The target is an anti-anti-sigma factor from Gammaproteobacteria, or possibly one domain of it. Its binding site combines an exposed strand edge with neighboring loops and helices that carry both hydrophobic and charged side chains.

Target sequence: MRPGQILVADHAGVYVIKMVGDVRLTLCISFDQFIDTMFSRDDFCDVMFDLSEAEAIDSTTLGLMAKIALQGREEKGITPVIFSNNDSINRLLQTMGFQEIFTIVSDLEAPVQPEQPLAMDATEEQQVKEKVIEAHKILMGLNQDNRETFRNLVKMLEER

Starting minibinder, 69 residues: MKKEDFYFFFFYLDVKDDTLVLEFYRINSDGGLKVYRVTEKPKGDFDFKEYFQRLFKRLIEKYFPELFR

Folding the sequences together gives this model.
Amino acid sequence: MRPGQILVADHAGVYVIKMVGDVRLTLCISFDQFIDTMFSRDDFCDVMFDLSEAEAIDSTTLGLMAKIALQGREEKGITPVIFSNNDSINRLLQTMGFQEIFTIVSDLEAPVQPEQPLAMDATEEQQVKEKVIEAHKILMGLNQDNRETFRNLVKMLEER
Amino acid sequence: MKKEDFYFFFFYLDVKDDTLVLEFYRINSDGGLKVYRVTEKPKGDFDFKEYFQRLFKRLIEKYFPELFR
Repeated sequence: MRPGQILVADHAGVYVIKMVGDVRLTLCISFDQFIDTMFSRDDFCDVMFDLSEAEAIDSTTLGLMAKIALQGREEKGITPVIFSNNDSINRLLQTMGFQEIFTIVSDLEAPVQPEQPLAMDATEEQQVKEKVIEAHKILMGLNQDNRETFRNLVKMLEER
Repeated sequence: MKKEDFYFFFFYLDVKDDTLVLEFYRINSDGGLKVYRVTEKPKGDFDFKEYFQRLFKRLIEKYFPELFR
């Protein structure tokens, strides 16, 4: 499995975030920092996700994507788009309830193709744990089924 | 105060192998790292959350049985 990258670009306030390869937890700190940067921009108006080259997607990354959707709805009234052309990824998104907070499409007309990777973290494992907990609490807040699914795991992590 | 061991995890879909993976990371107080891994290939029209619960139970029972007292 190739090392993961999160590639980002914007065009006139429309951000495109592309997940390439093994996009797992090791990028979660950089991704969360990017979320803060993106929402701080005065010209930010929309965001799109391209999952077409992802080789692995983990639940922490999904939680951070949900963070974008929830904050985008609250602050800008937007519903971000997710491009996914893989049946297993689509089922993962659907079972997490993402169709309620994203528009999921089978093709994407992006205004720009992202080529700039987010920096890999010098990972501090305690920070990773805190982000894992945060991301899963976001997923739990989406619906009762997600809450029941992740409750014991989050409780275990908070206690250990 | 002494540092304690702590844990975090990845639950992910391996897209190329169509396999669900749960990995637990244990970081001991001296910075040592150990990874515990369980996997399963889903069948048919699966619900990933059901597989998460199955994998989580298997991982805990196999490697951390004291948590089921």

All structures and effects on binding described here are computed, not measured. Each variant is built from and compared with the reference, meaning the best design so far.

## Variant 1: p.Asp14His

Applied to this binder, p.Asp14His is predicted to be detrimental to binding. Asp14, in the binder's first strand, rests against target Met1, whereas histidine only grazes target Glu55. Farther away, binder Lys49 loses its hydrogen bonds to target Thr95 and Asn146, so the cost may be partly indirect. Asp14 stays.

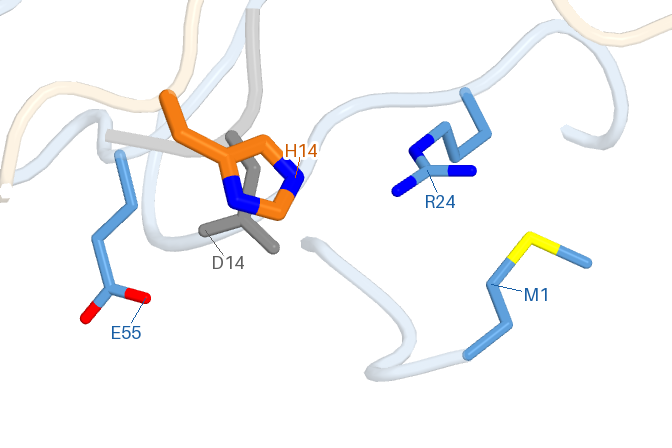
The p.Asp14His site, with the old side chain gray, the new one orange, and target Met1, Arg24 and Glu55 blue. In every panel, a dashed line is a polar contact in that particular model; some don't hold up in repeat predictions, and the text doesn't count them.

## Variant 2: p.Val15Ser

Assessed with p.Val15Ser, the binder falls far short of the reference in predicted binding. Its loop residue Val15 pairs with the backbone of target Glu55 and touches target Ile89. With serine, the binder cannot be placed reliably, perhaps because a small polar group leaves that isoleucine uncovered. Valine is retained.

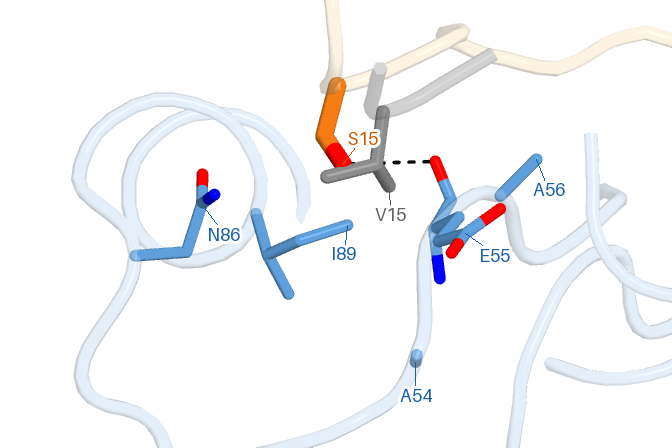
The p.Val15Ser site beside target Glu55, Asn86 and Ile89.

## Variant 3: p.Leu13Phe

With p.Leu13Phe, the binder likely ranks far below the reference. Leu13, in its first strand, hydrogen-bonds to the backbone of target Ile57 and lies against Ser88 and Ile89. Phenylalanine preserves the backbone pairing but loses Ile89, suggesting that a rigid ring fits less well than a branched chain. Leucine remains.

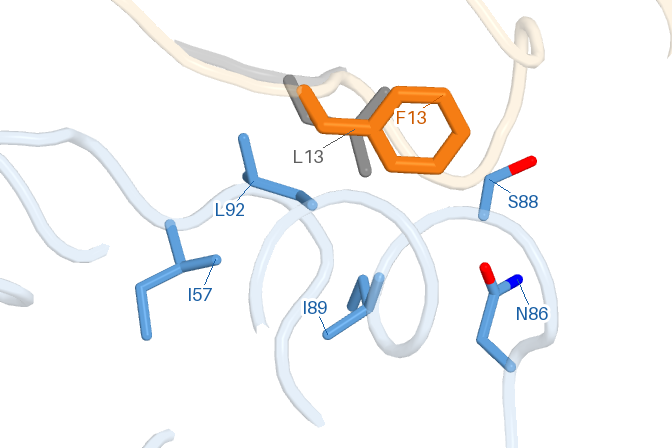
The p.Leu13Phe site among target Ile57, Ser88 and Ile89.

## Variant 4: p.Phe10Trp/p.Glu23Ala

The pair p.Phe10Trp/p.Glu23Ala is predicted to be strongly detrimental. In the reference, binder Phe10 contacts target Arg24 and Leu25, while Glu23, on the binder's second strand, forms a salt bridge with that arginine. No dependable complex emerges for the variant. Added bulk or lost charge could be responsible, and neither mutation is kept.

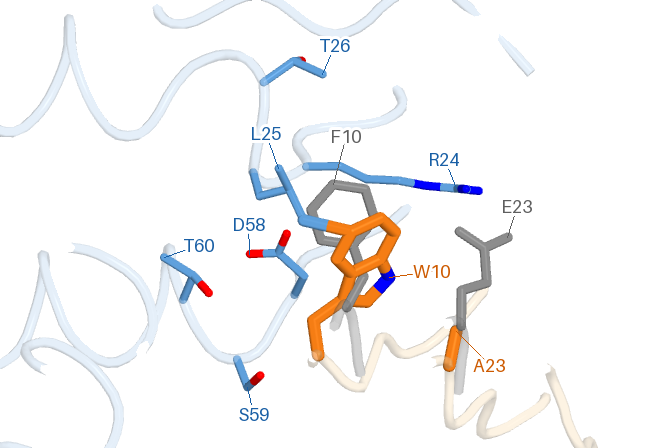
The p.Phe10Trp/p.Glu23Ala sites near target Arg24, Leu25 and Asp58.

## Variant 5: p.Phe6Ile/p.Glu23Leu

Carrying p.Phe6Ile/p.Glu23Leu, the binder is computed to underperform the reference by a wide margin. Its first-strand Phe6 originally lies along target Glu125, Gln126 and Lys129, but the variant's placement is uncertain. Leucine cannot replace the salt bridge to target Arg24, a plausible cause that this pair does not isolate. Both mutations are dropped.

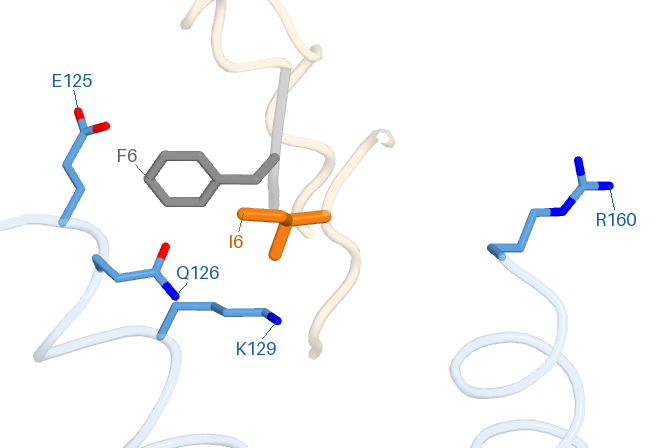
The p.Phe6Ile site beside target Glu125, Gln126 and Lys129.

## Variant 6: p.Phe8Leu/p.Val15Leu

With p.Phe8Leu/p.Val15Leu, the binder is expected to rank far below the reference. At strand position 8, leucine still meets target Val128 and Lys129 but loses the ring's reach to Leu25 and Glu125. Binder Leu15 preserves valine's contacts, although nearby Leu13 loses target Ile89. Reduced coverage or local crowding may contribute, and the reference stands.

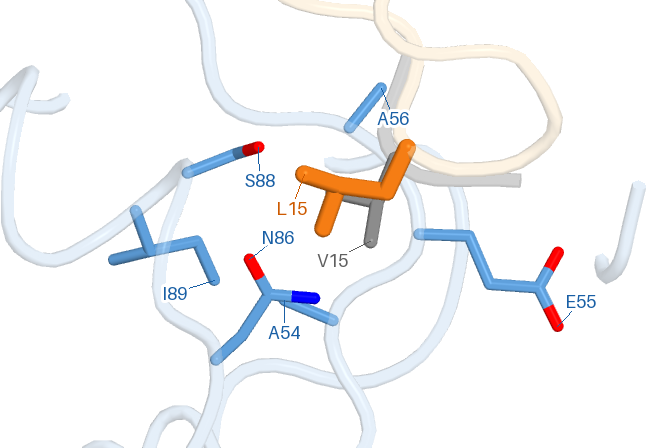
The p.Val15Leu site near target Glu55, Ser88 and Ile89.

## Variant 7: p.Glu23Ile

On its own, p.Glu23Ile is predicted to be highly detrimental to binding. Isoleucine offers no charge to pair with target Arg24, and the binder has no well-defined position. This isolated change supports the inference that the salt bridge matters, consistent with the variants containing alanine or leucine here. Glu23 stays.

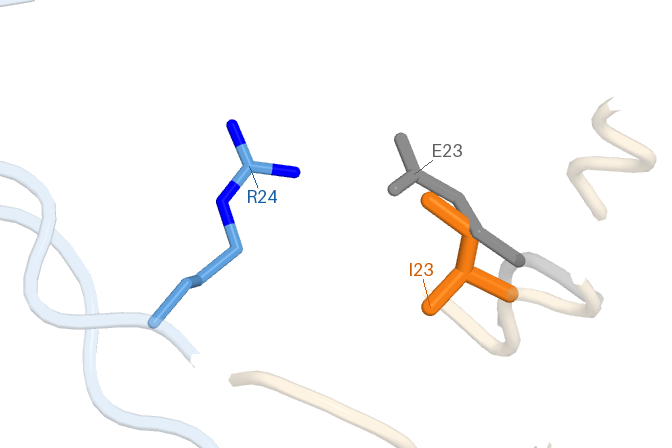
The p.Glu23Ile site with target Arg24.

## Variant 8: p.Tyr7Glu/p.Asp47Glu

Modelled with p.Tyr7Glu/p.Asp47Glu, the binder underperforms the reference. Strand position 7 adds a salt bridge to its contact with target Arg160, and loop position 47 no longer sits near the like-charged target Asp145. Both look favorable, but binder Asp45 loses its salt bridge to target Arg91 and binder Lys49 loses hydrogen bonds. These losses may outweigh the gains, and neither mutation advances.

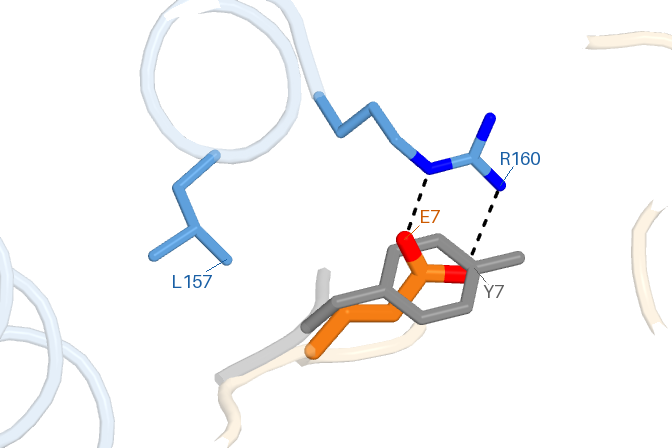
The p.Tyr7Glu site beside target Leu157 and Arg160.

## Variant 9: p.Phe6Val

With p.Phe6Val, the binder likely ranks above the reference. Valine gives up target Gln126 but retains Glu125 and Lys129. Elsewhere, binder Phe11 gains a backbone hydrogen bond to target Ser59, and binder Phe46 reaches target Ser88 and Leu92. The smaller, strand-favoring residue may let the binder seat better. This variant becomes the reference.

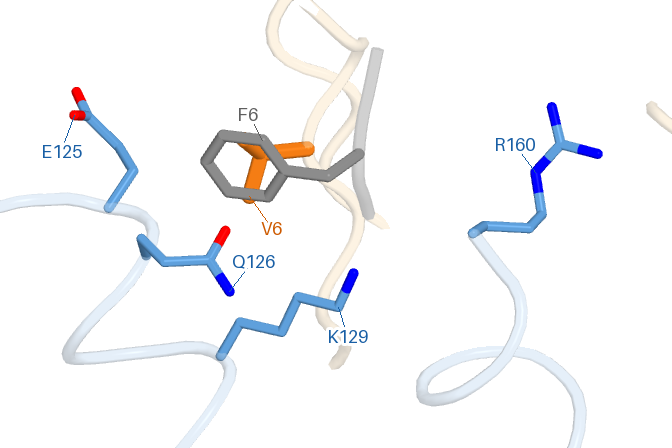
The p.Phe6Val site beside target Glu125, Gln126 and Lys129.

## Variant 10: p.Phe48Tyr

Applied to the new reference, p.Phe48Tyr is predicted to harm binding severely. Phe48, in the binder's helix, occupies a largely hydrophobic patch formed by target Leu92, Thr95, Met96, Thr149 and Phe150. Tyrosine yields no reliable arrangement, possibly because its hydroxyl is crowded or costly to bury. Phenylalanine is retained.

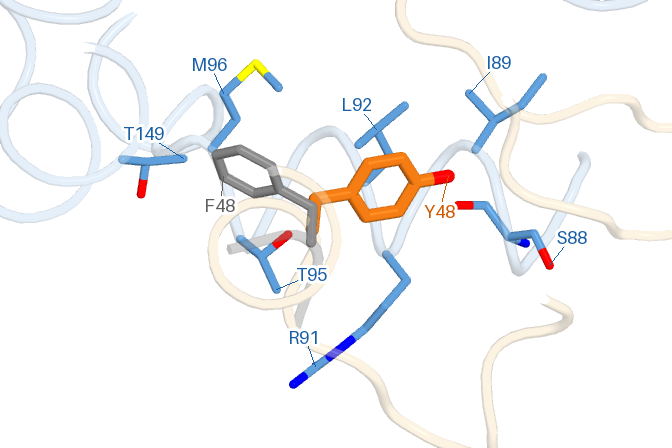
The p.Phe48Tyr variant overlaid on the earlier design's pose, near target Leu92, Thr95, Met96 and Thr149.

## Variant 11: p.Phe11Thr

Assessed with p.Phe11Thr, the binder trails far behind the reference in predicted binding. Threonine maintains the strand's hydrogen bonds to target Ser59 but loses the packing against it, and binder Phe46 loses target Ser88 and Leu92. Backbone pairing alone thus seems insufficient here. Phe11 stays.

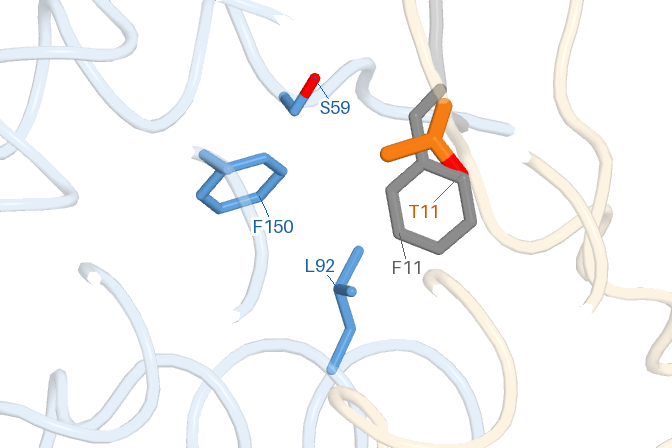
The p.Phe11Thr site among target Ser59, Leu92 and Phe150.

## Variant 12: p.Tyr12Arg/p.Phe52Tyr

With p.Tyr12Arg/p.Phe52Tyr, the binder likely ranks far below the reference. Its strand residue Tyr12 normally hydrogen-bonds to target Arg24, while its helical Phe52 meets target Thr149, Phe150 and Leu153. The variant's binding mode is unresolved. Repulsion between arginines or a buried hydroxyl could explain this, and both mutations are discarded.

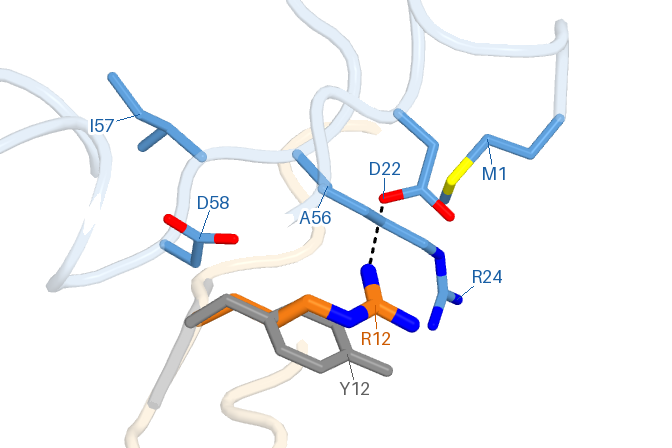
The p.Tyr12Arg site near target Arg24, Ala56 and Asp58.

## Variant 13: p.Tyr7His

The mutation p.Tyr7His is predicted to be strongly detrimental. Histidine touches target Arg160 as tyrosine does, so the local contact does not explain the result. Farther along the strand, binder Leu13 loses its backbone bond to target Ile57 and its contact with Ile89, suggesting a shift in seating. Tyrosine remains.

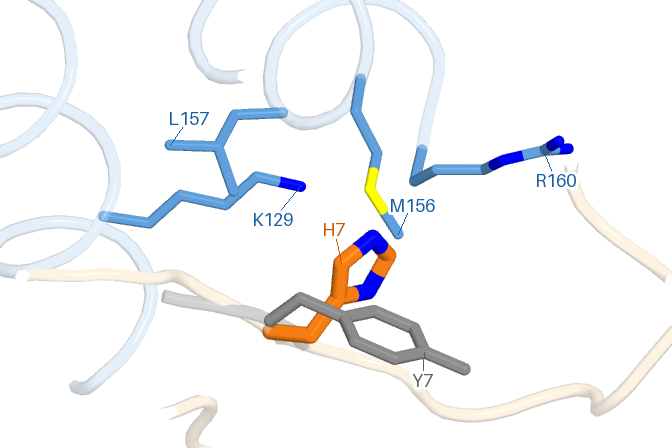
The p.Tyr7His site beside target Met156, Leu157 and Arg160.

## Variant 14: p.Phe46Trp

Carrying p.Phe46Trp, the binder is computed to outperform the reference. This loop position contacts target Ser88, Arg91 and Leu92 before and after, and binder Tyr25 newly meets target Leu25. The broader indole ring may cover the same helical surface more fully. Trp46 joins Val6 in the reference.

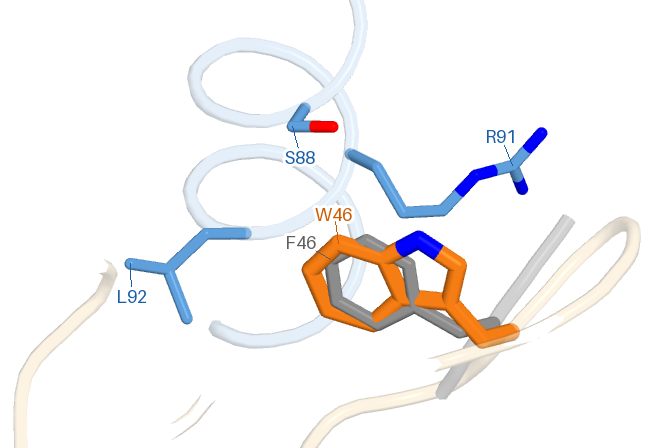
The p.Phe46Trp site beside target Ser88, Arg91 and Leu92.

## Variant 15: p.Phe10Asp/p.Phe56Trp

With p.Phe10Asp/p.Phe56Trp, the binder is expected to rank above the reference. Its Asp10 replaces aromatic contact with target Arg24 by a salt bridge, despite lying near the negative target Asp58. In the binder's helix, Trp56 keeps target Leu153 and exchanges Asn152 for the more hydrophobic Met156. Either mutation could supply the gain, and both are carried forward.

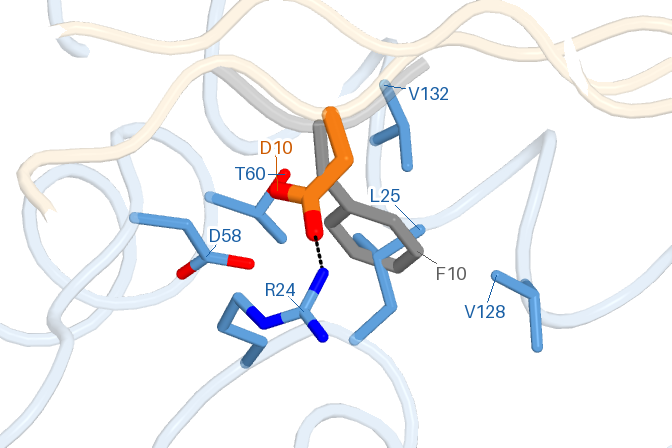
The p.Phe10Asp site among target Arg24, Leu25 and Asp58.

## Variant 16: p.Asp47Thr

Applied to this binder, p.Asp47Thr is predicted to be neutral for binding. Either loop residue touches target Thr95. Binder Lys49 gains salt bridges to target Asp145 and Glu148 but loses its hydrogen bond to Thr95, among other exchanges that may roughly cancel. Asp47 is retained.

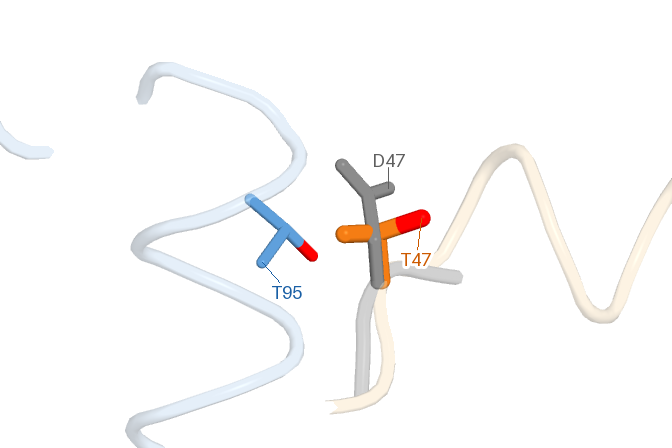
The p.Asp47Thr site with target Thr95.

## The resulting design

The best design carries p.Phe6Val/p.Phe10Asp/p.Phe46Trp/p.Phe56Trp. It ranks far above the starting binder in predicted binding, and its interface is modelled with confidence.

Final sequence: MKKEDVYFFDFYLDVKDDTLVLEFYRINSDGGLKVYRVTEKPKGDWDFKEYFQRLWKRLIEKYFPELFR

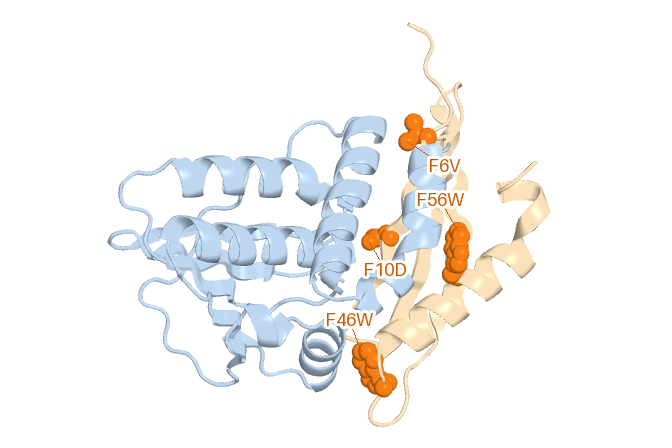
The whole complex, with the target pale blue, the binder pale orange and the mutated side chains as orange spheres.

The predictions favor a binder whose residues 11, 13 and 15 pair with the backbone of target Ser59, Ile57 and Glu55, using phenylalanine, leucine and valine respectively. Beside this edge, target Arg24 favors an acidic partner at binder position 23 and accepts another at 10, although Asp10 is tested only together with Trp56.

Against the target's helices, the favored binder presents Trp46, Phe48, Phe52 and Trp56, with a compact valine at position 6 and the rings of Tyr7 and Phe8 retained. The predictions argue against removing the charge at 23, adding a hydroxyl at 48, placing small polar residues at 11 or 15, or introducing phenylalanine at 13 or histidine at 7 or 14.